The target is a bacteriocin immunity protein from Lacticaseibacillus.

Target sequence: MMVSKDEVVQAMERLNTALAESHPNSDTARYVRQTLKNLTNSDGVAFTGTLQTFFNMAPSIKVSDNFAFSETEKALWDKVFSFKQLGSNLWGASL

Starting nanobody sequence: QVQLVESGGALVQPGGSLRLSCAASGFPVSSLYVRWYRQAPGKEREWVAGIYPGNGGLSYEDSVEGRFTISRDDARNTVYLQMNSLKPEDTAVYYCAALVMLGPFYYEQYWGQGTQVTVSS

All structures and outcomes described here are computed predictions, and none has been measured in an experiment.

## Round 1: Tyr52

The first mutation puts leucine in place of Tyr52 in the nanobody's CDR2 (residues are numbered sequentially along each chain). The variant ranks worse than the starting design, which remains the current lead.

Tyr52 lies against Tyr31 and Gln34 on a target helix, whereas the leucine variant cannot be placed on the target with confidence. Leucine is hydrophobic but has no broad, flat face, which suggests that this patch favors the shape of an aromatic ring.

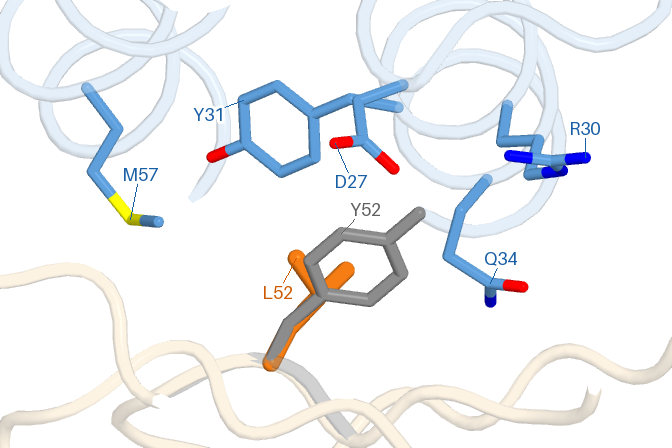
Leucine (orange) in place of Tyr52 (gray), laid onto the earlier design's pose, with target residues including Tyr31 and Gln34 in blue. The close-ups each come from a single predicted structure, whose polar contacts are dashed; the text counts only contacts that most of the models share.

## Round 2: Met101

With glutamine in place of Met101 in CDR3, predicted binding is about the same, and the mutation is not carried forward.

Methionine rests on the target's Met57 and Ser60. Glutamine, similar in length but polar, only grazes these two residues and Asn56. Since loosening the contact costs so little, methionine is probably gaining little from it.

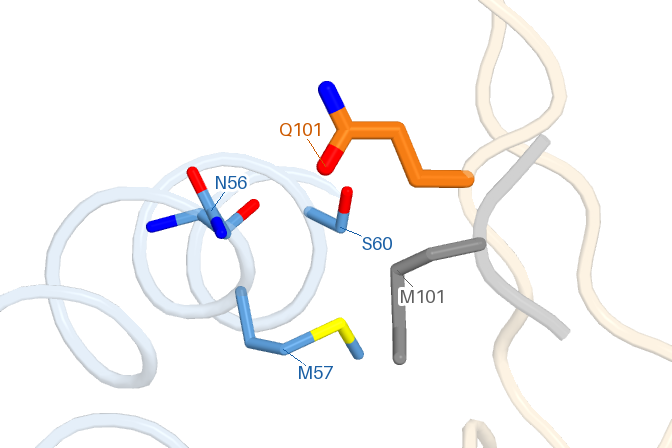
Glutamine in place of Met101, with target residues Asn56, Met57 and Ser60.

## Round 3: Leu58

Phenylalanine in place of Leu58 in CDR2 scores about level with the current lead, so leucine stays.

Leu58 makes only glancing contact with the target's Gln34, while Phe58 forms a hydrogen bond to it through the binder's backbone. That bond does not use the new ring, and it brings no evident advantage. An added contact in a model need not mean a better design.

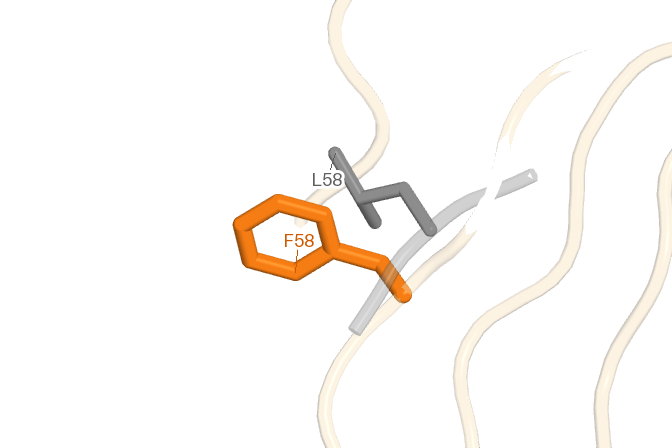
Phenylalanine in place of Leu58, with no target residue near enough to be drawn.

## Round 4: Arg35

This round puts tyrosine in place of Arg35 in CDR1. Predicted binding is weaker, and arginine is retained.

Arg35 forms a salt bridge with the target's Asp27. Tyrosine has no positive charge to offer the carboxylate, and the variant yields no reliable pose. Loss of the charge pair is the likely cause.

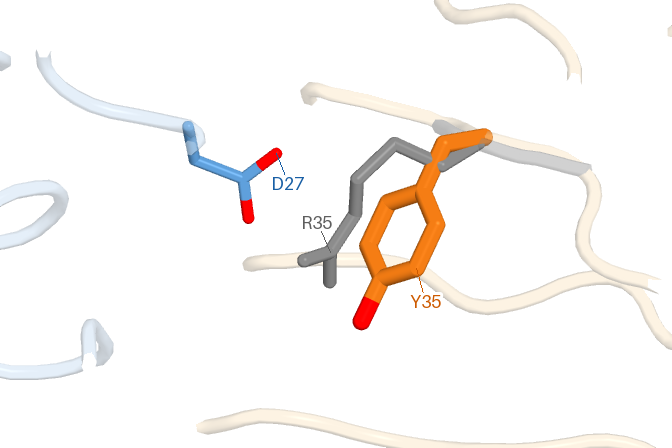
Tyrosine in place of Arg35, laid onto the earlier design's pose, with the target's Asp27.

## Round 5: Phe105

Glycine in place of Phe105 in CDR3 ranks far better than the starting design, and this variant becomes the current lead.

Phenylalanine leans on the target's Pro59. Glycine gives up that packing, but its backbone forms a hydrogen bond to the target's Ser60, and the backbone of the neighboring binder residue Tyr106 gains one as well. A reasonable inference is that removing the bulky ring, together with glycine's conformational freedom, lets the loop settle against the helix. A side chain can touch the target and still obstruct a better arrangement.

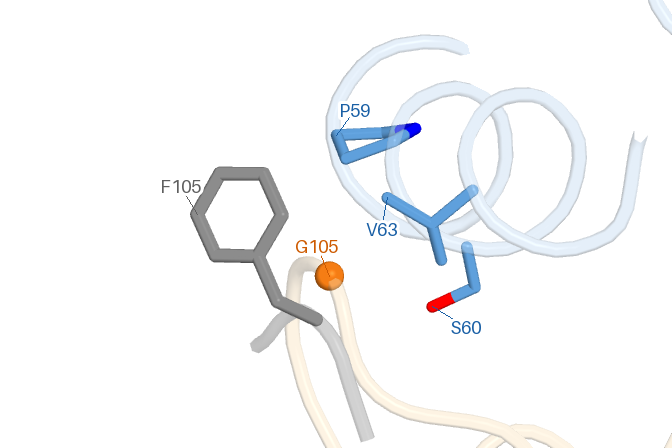
Glycine in place of Phe105, with target residues Pro59, Ser60 and Val63.

## Round 6: Tyr107

Aspartate in place of Tyr107 in CDR3 scores far below the current lead and is set aside.

Tyr107 covers the target's Val63 and Ser64. With aspartate, the model finds no dependable binding arrangement. A short, charged side chain probably cannot replace the ring's packing, and stripping water from a carboxylate beside a valine would be costly.

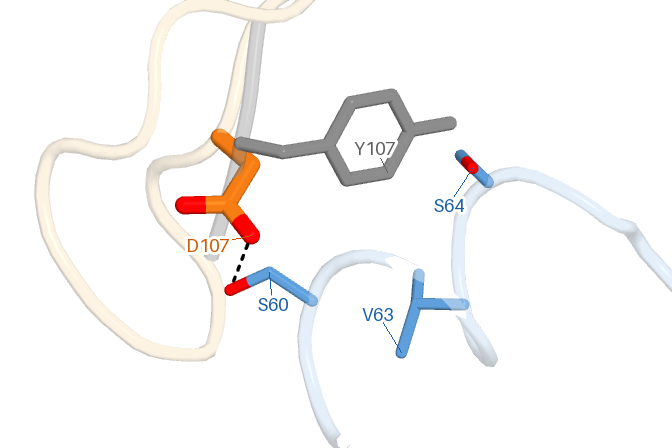
Aspartate in place of Tyr107, with target residues Ser60, Val63 and Ser64.

## Round 7: Met101

With isoleucine in place of Met101 in CDR3, predicted binding is stronger. The current lead now carries Ile101 and Gly105.

Both side chains sit against the target's Met57 and Ser60, so the contacts alone do not explain the gain. Methionine is long and flexible, whereas isoleucine branches at its beta carbon and has fewer conformations available. It may therefore make similar contacts while losing less freedom on binding, or help hold the loop in shape.

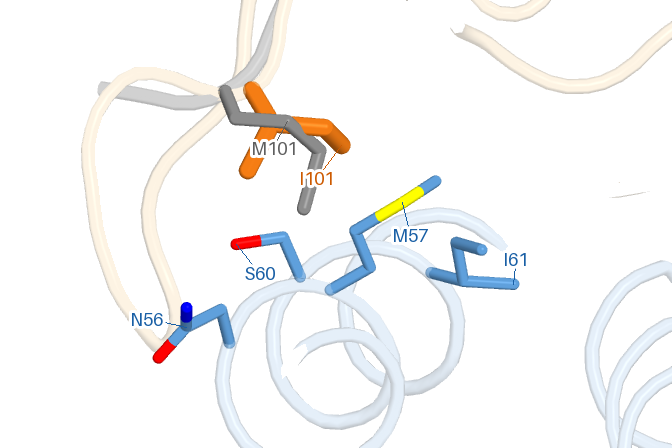
Isoleucine in place of Met101, with target residues Asn56, Met57, Ser60 and Ile61.

## Round 8: Tyr107

Asparagine in place of the binder's Tyr107 is inferior by the score, and the current lead keeps its tyrosine.

Asparagine forms a hydrogen bond to the backbone of the target's Ser60, but the packing against Val63 and Ser64 is gone. The polar contact apparently does not repay the loss of the ring. The penalty is smaller than with the similarly sized aspartate, hinting that negative charge adds a cost of its own, although the two were compared with different leads.

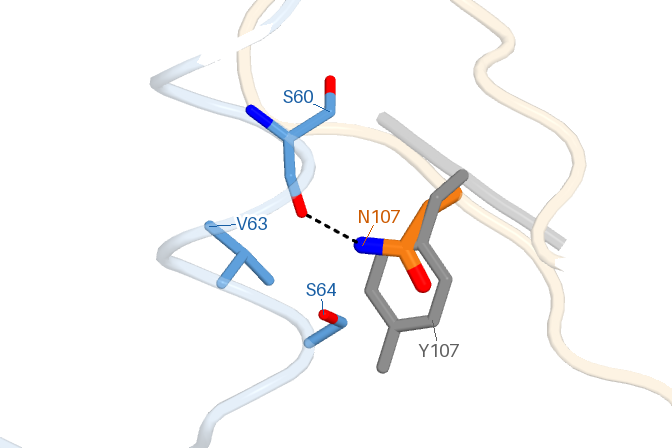
Asparagine in place of Tyr107, with target residues Ser60, Val63 and Ser64.

## Round 9: Ile101

Putting valine in place of the binder's Ile101 leaves the ranking essentially unchanged, and isoleucine stays.

Valine preserves the contacts with the target's Met57 and Ser60, and in CDR2 the backbone of Gly56 gains a hydrogen bond to the target's Gln34. Valine is one carbon smaller than isoleucine but is also beta-branched. The tie fits the idea that a compact, branched shape matters more here than length.

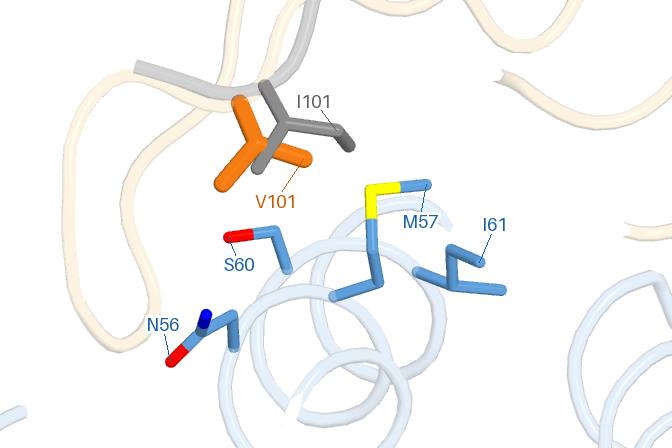
Valine in place of Ile101, with target residues Asn56, Met57, Ser60 and Ile61.

## Round 10: Gly105

The next mutation is serine in place of Gly105 in CDR3. It ranks worse than the current lead and is dropped.

The backbone hydrogen bond to the target's Ser60 survives, so no lost contact accounts for the result. Glycine outranks both a large residue and a small one here, which suggests that the loop either has little room for a side chain or prefers backbone angles that glycine adopts most easily.

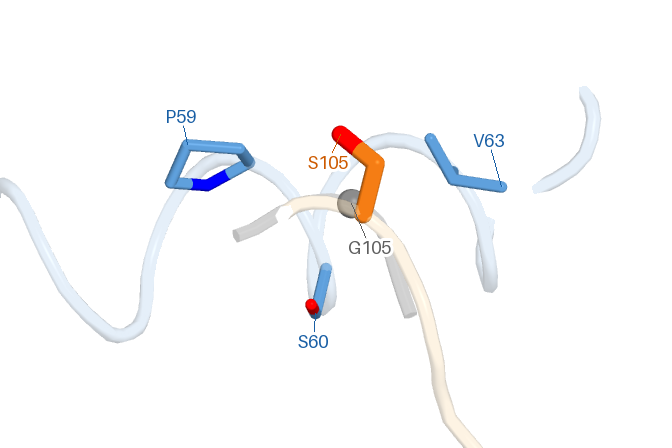
Serine in place of Gly105, with target residues Pro59, Ser60 and Val63.

## Round 11: Gly57

Threonine in place of Gly57 in CDR2 weakens predicted binding, so the current lead stands.

Gly57 scarcely reaches the target's Gln34. Threonine fits against that residue, but the adjacent binder residue Gly56 loses its backbone hydrogen bond to the target's Asn38. The branched side chain plausibly shifts this glycine-rich turn, gaining one contact at the expense of a more useful one.

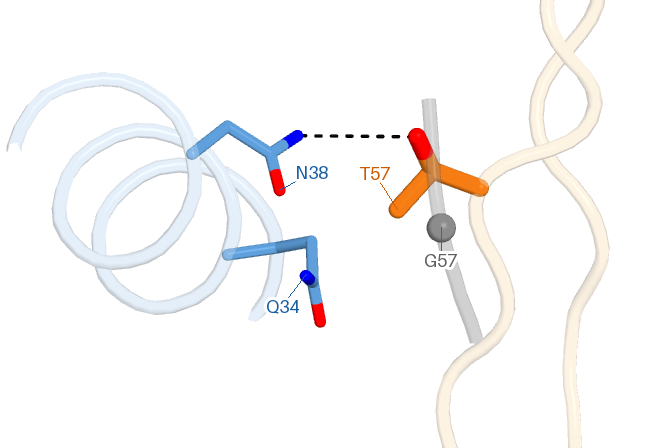
Threonine in place of Gly57, with target residues Gln34 and Asn38.

## Round 12: Gly103

Asparagine in place of Gly103 in CDR3 scores above the current lead. It is carried forward along with Ile101 and Gly105.

Either residue bonds to the target's Ser60 through its own backbone. The difference appears next door, where the binder's Pro104 gains contact with the target's Asn56. Asparagine may act indirectly, narrowing the loop's range of shapes and presenting the proline to the target. Glycines close together in one loop can thus respond quite differently to replacement.

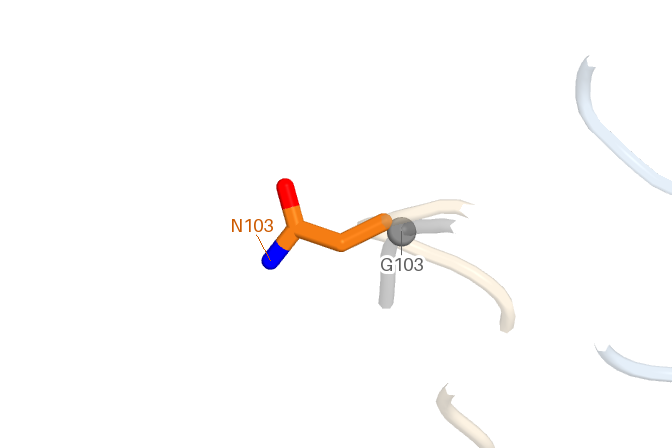
Asparagine in place of Gly103, with no target residue near enough to be drawn.

## Round 13: Pro53

With valine in place of Pro53 in CDR2, the design ranks far worse, and proline is kept.

Both residues lie against the target's Met57, so the contacts leave this large drop unexplained. Proline's ring restricts the backbone in a way valine cannot, and that restraint may position the CDR2 loop, including the neighboring Tyr52.

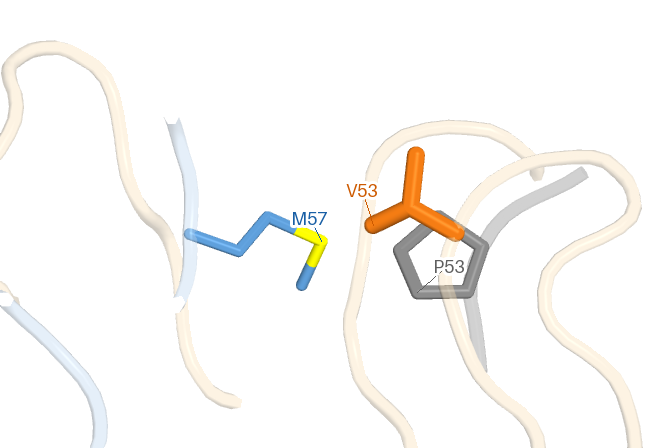
Valine in place of Pro53, with the target's Met57.

## Round 14: Ile101

Proline in place of the binder's Ile101 is inferior to the current lead by the score and is not adopted.

Proline still meets the target's Met57 but no longer packs against Ser60, and the binder's Pro104 loses its contact with the target's Asn56. Proline also removes a backbone amide hydrogen and fixes a backbone angle, which probably distorts CDR3. If restraint helps at this position, it seems to be the milder kind that beta-branching provides.

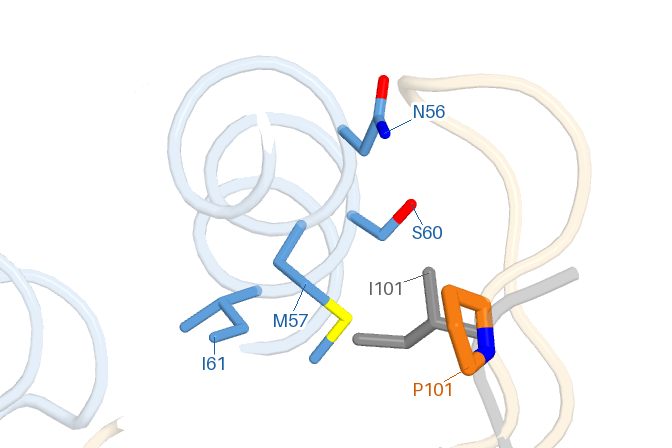
Proline in place of Ile101, with target residues Asn56, Met57, Ser60 and Ile61.

## Round 15: Tyr107

This round puts glutamate in place of Tyr107 in CDR3. Predicted binding is far weaker, and the current lead is unchanged.

Where tyrosine lies over the target's Val63 and Ser64, glutamate gives no trustworthy pose. Its extra length relative to aspartate offers no rescue. Taken together, the replacements suggest that this surface favors a large ring and tolerates negative charge especially poorly.

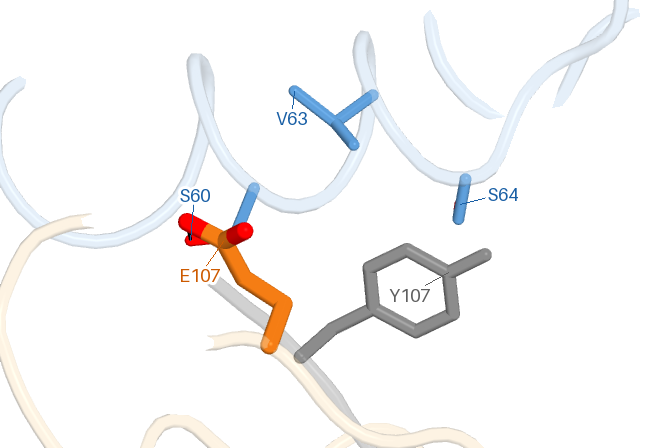
Glutamate in place of Tyr107, with target residues Ser60, Val63 and Ser64.

## Round 16: Pro104

Leucine in place of Pro104 in CDR3 scores below the current lead, so proline remains.

Pro104 nestles against the target's Asn56 and Pro59, whereas leucine makes no consistent contact with the target despite being larger. The packing probably depends on the turn that proline imposes, which hydrophobicity alone cannot reproduce.

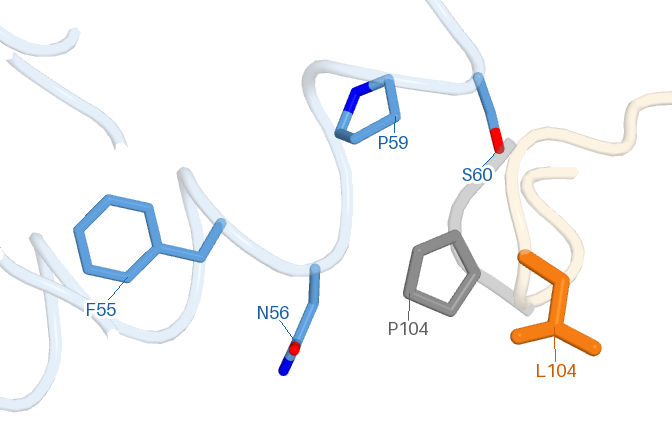
Leucine in place of Pro104, with target residues Phe55, Asn56, Pro59 and Ser60.

## The final design

The best design overall is the lead from round 12, with isoleucine in place of Met101, asparagine in place of Gly103 and glycine in place of Phe105. It ranks far better than the starting design, and its interface is predicted with moderate confidence.

Final nanobody sequence: QVQLVESGGALVQPGGSLRLSCAASGFPVSSLYVRWYRQAPGKEREWVAGIYPGNGGLSYEDSVEGRFTISRDDARNTVYLQMNSLKPEDTAVYYCAALVILNPGYYEQYWGQGTQVTVSS

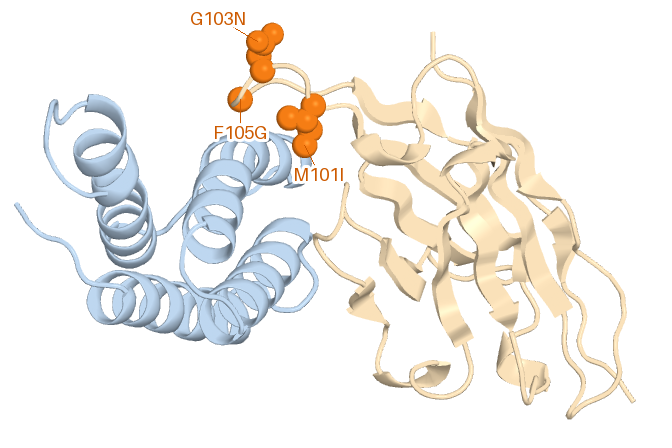
The whole final complex, with the target in pale blue, the binder in pale orange and the side chains that differ from the start as orange spheres.

The predictions favor a binder that engages two helical stretches of this target. Along the stretch from Asp27 to Asn38, they favor a positive charge at binder position 35 to pair with the target's Asp27, and an aromatic ring at 52 against the target's Tyr31 and Gln34. Glycine is preferred to threonine at 57, apparently because it lets the backbone of Gly56 reach the target's Asn38. The binder's Tyr33 also forms a hydrogen bond to Asp27, and its framework residue Trp47 rests on the target's Arg30, though neither position was varied.

Along the target stretch from Asn56 to Ser64, the predictions favor close packing and a CDR3 whose backbone bonds to Ser60 from positions 103, 105 and 106. The target's Met57 is best met by proline at 53 and a beta-branched hydrophobic residue, isoleucine or valine, at 101, while the binder's Tyr33 and Leu99 cover the target's Ile61. The preferred loop has asparagine at 103, proline at 104 and glycine at 105, with tyrosine at 107 over the target's Val63 and Ser64.

The predictions disfavor losing the charge at 35 or the ring at 52, replacing the prolines at 53 and 104, introducing proline at 101, and placing a side chain at 105. At 107 they disfavor trading the ring for a smaller polar residue, above all an acidic one.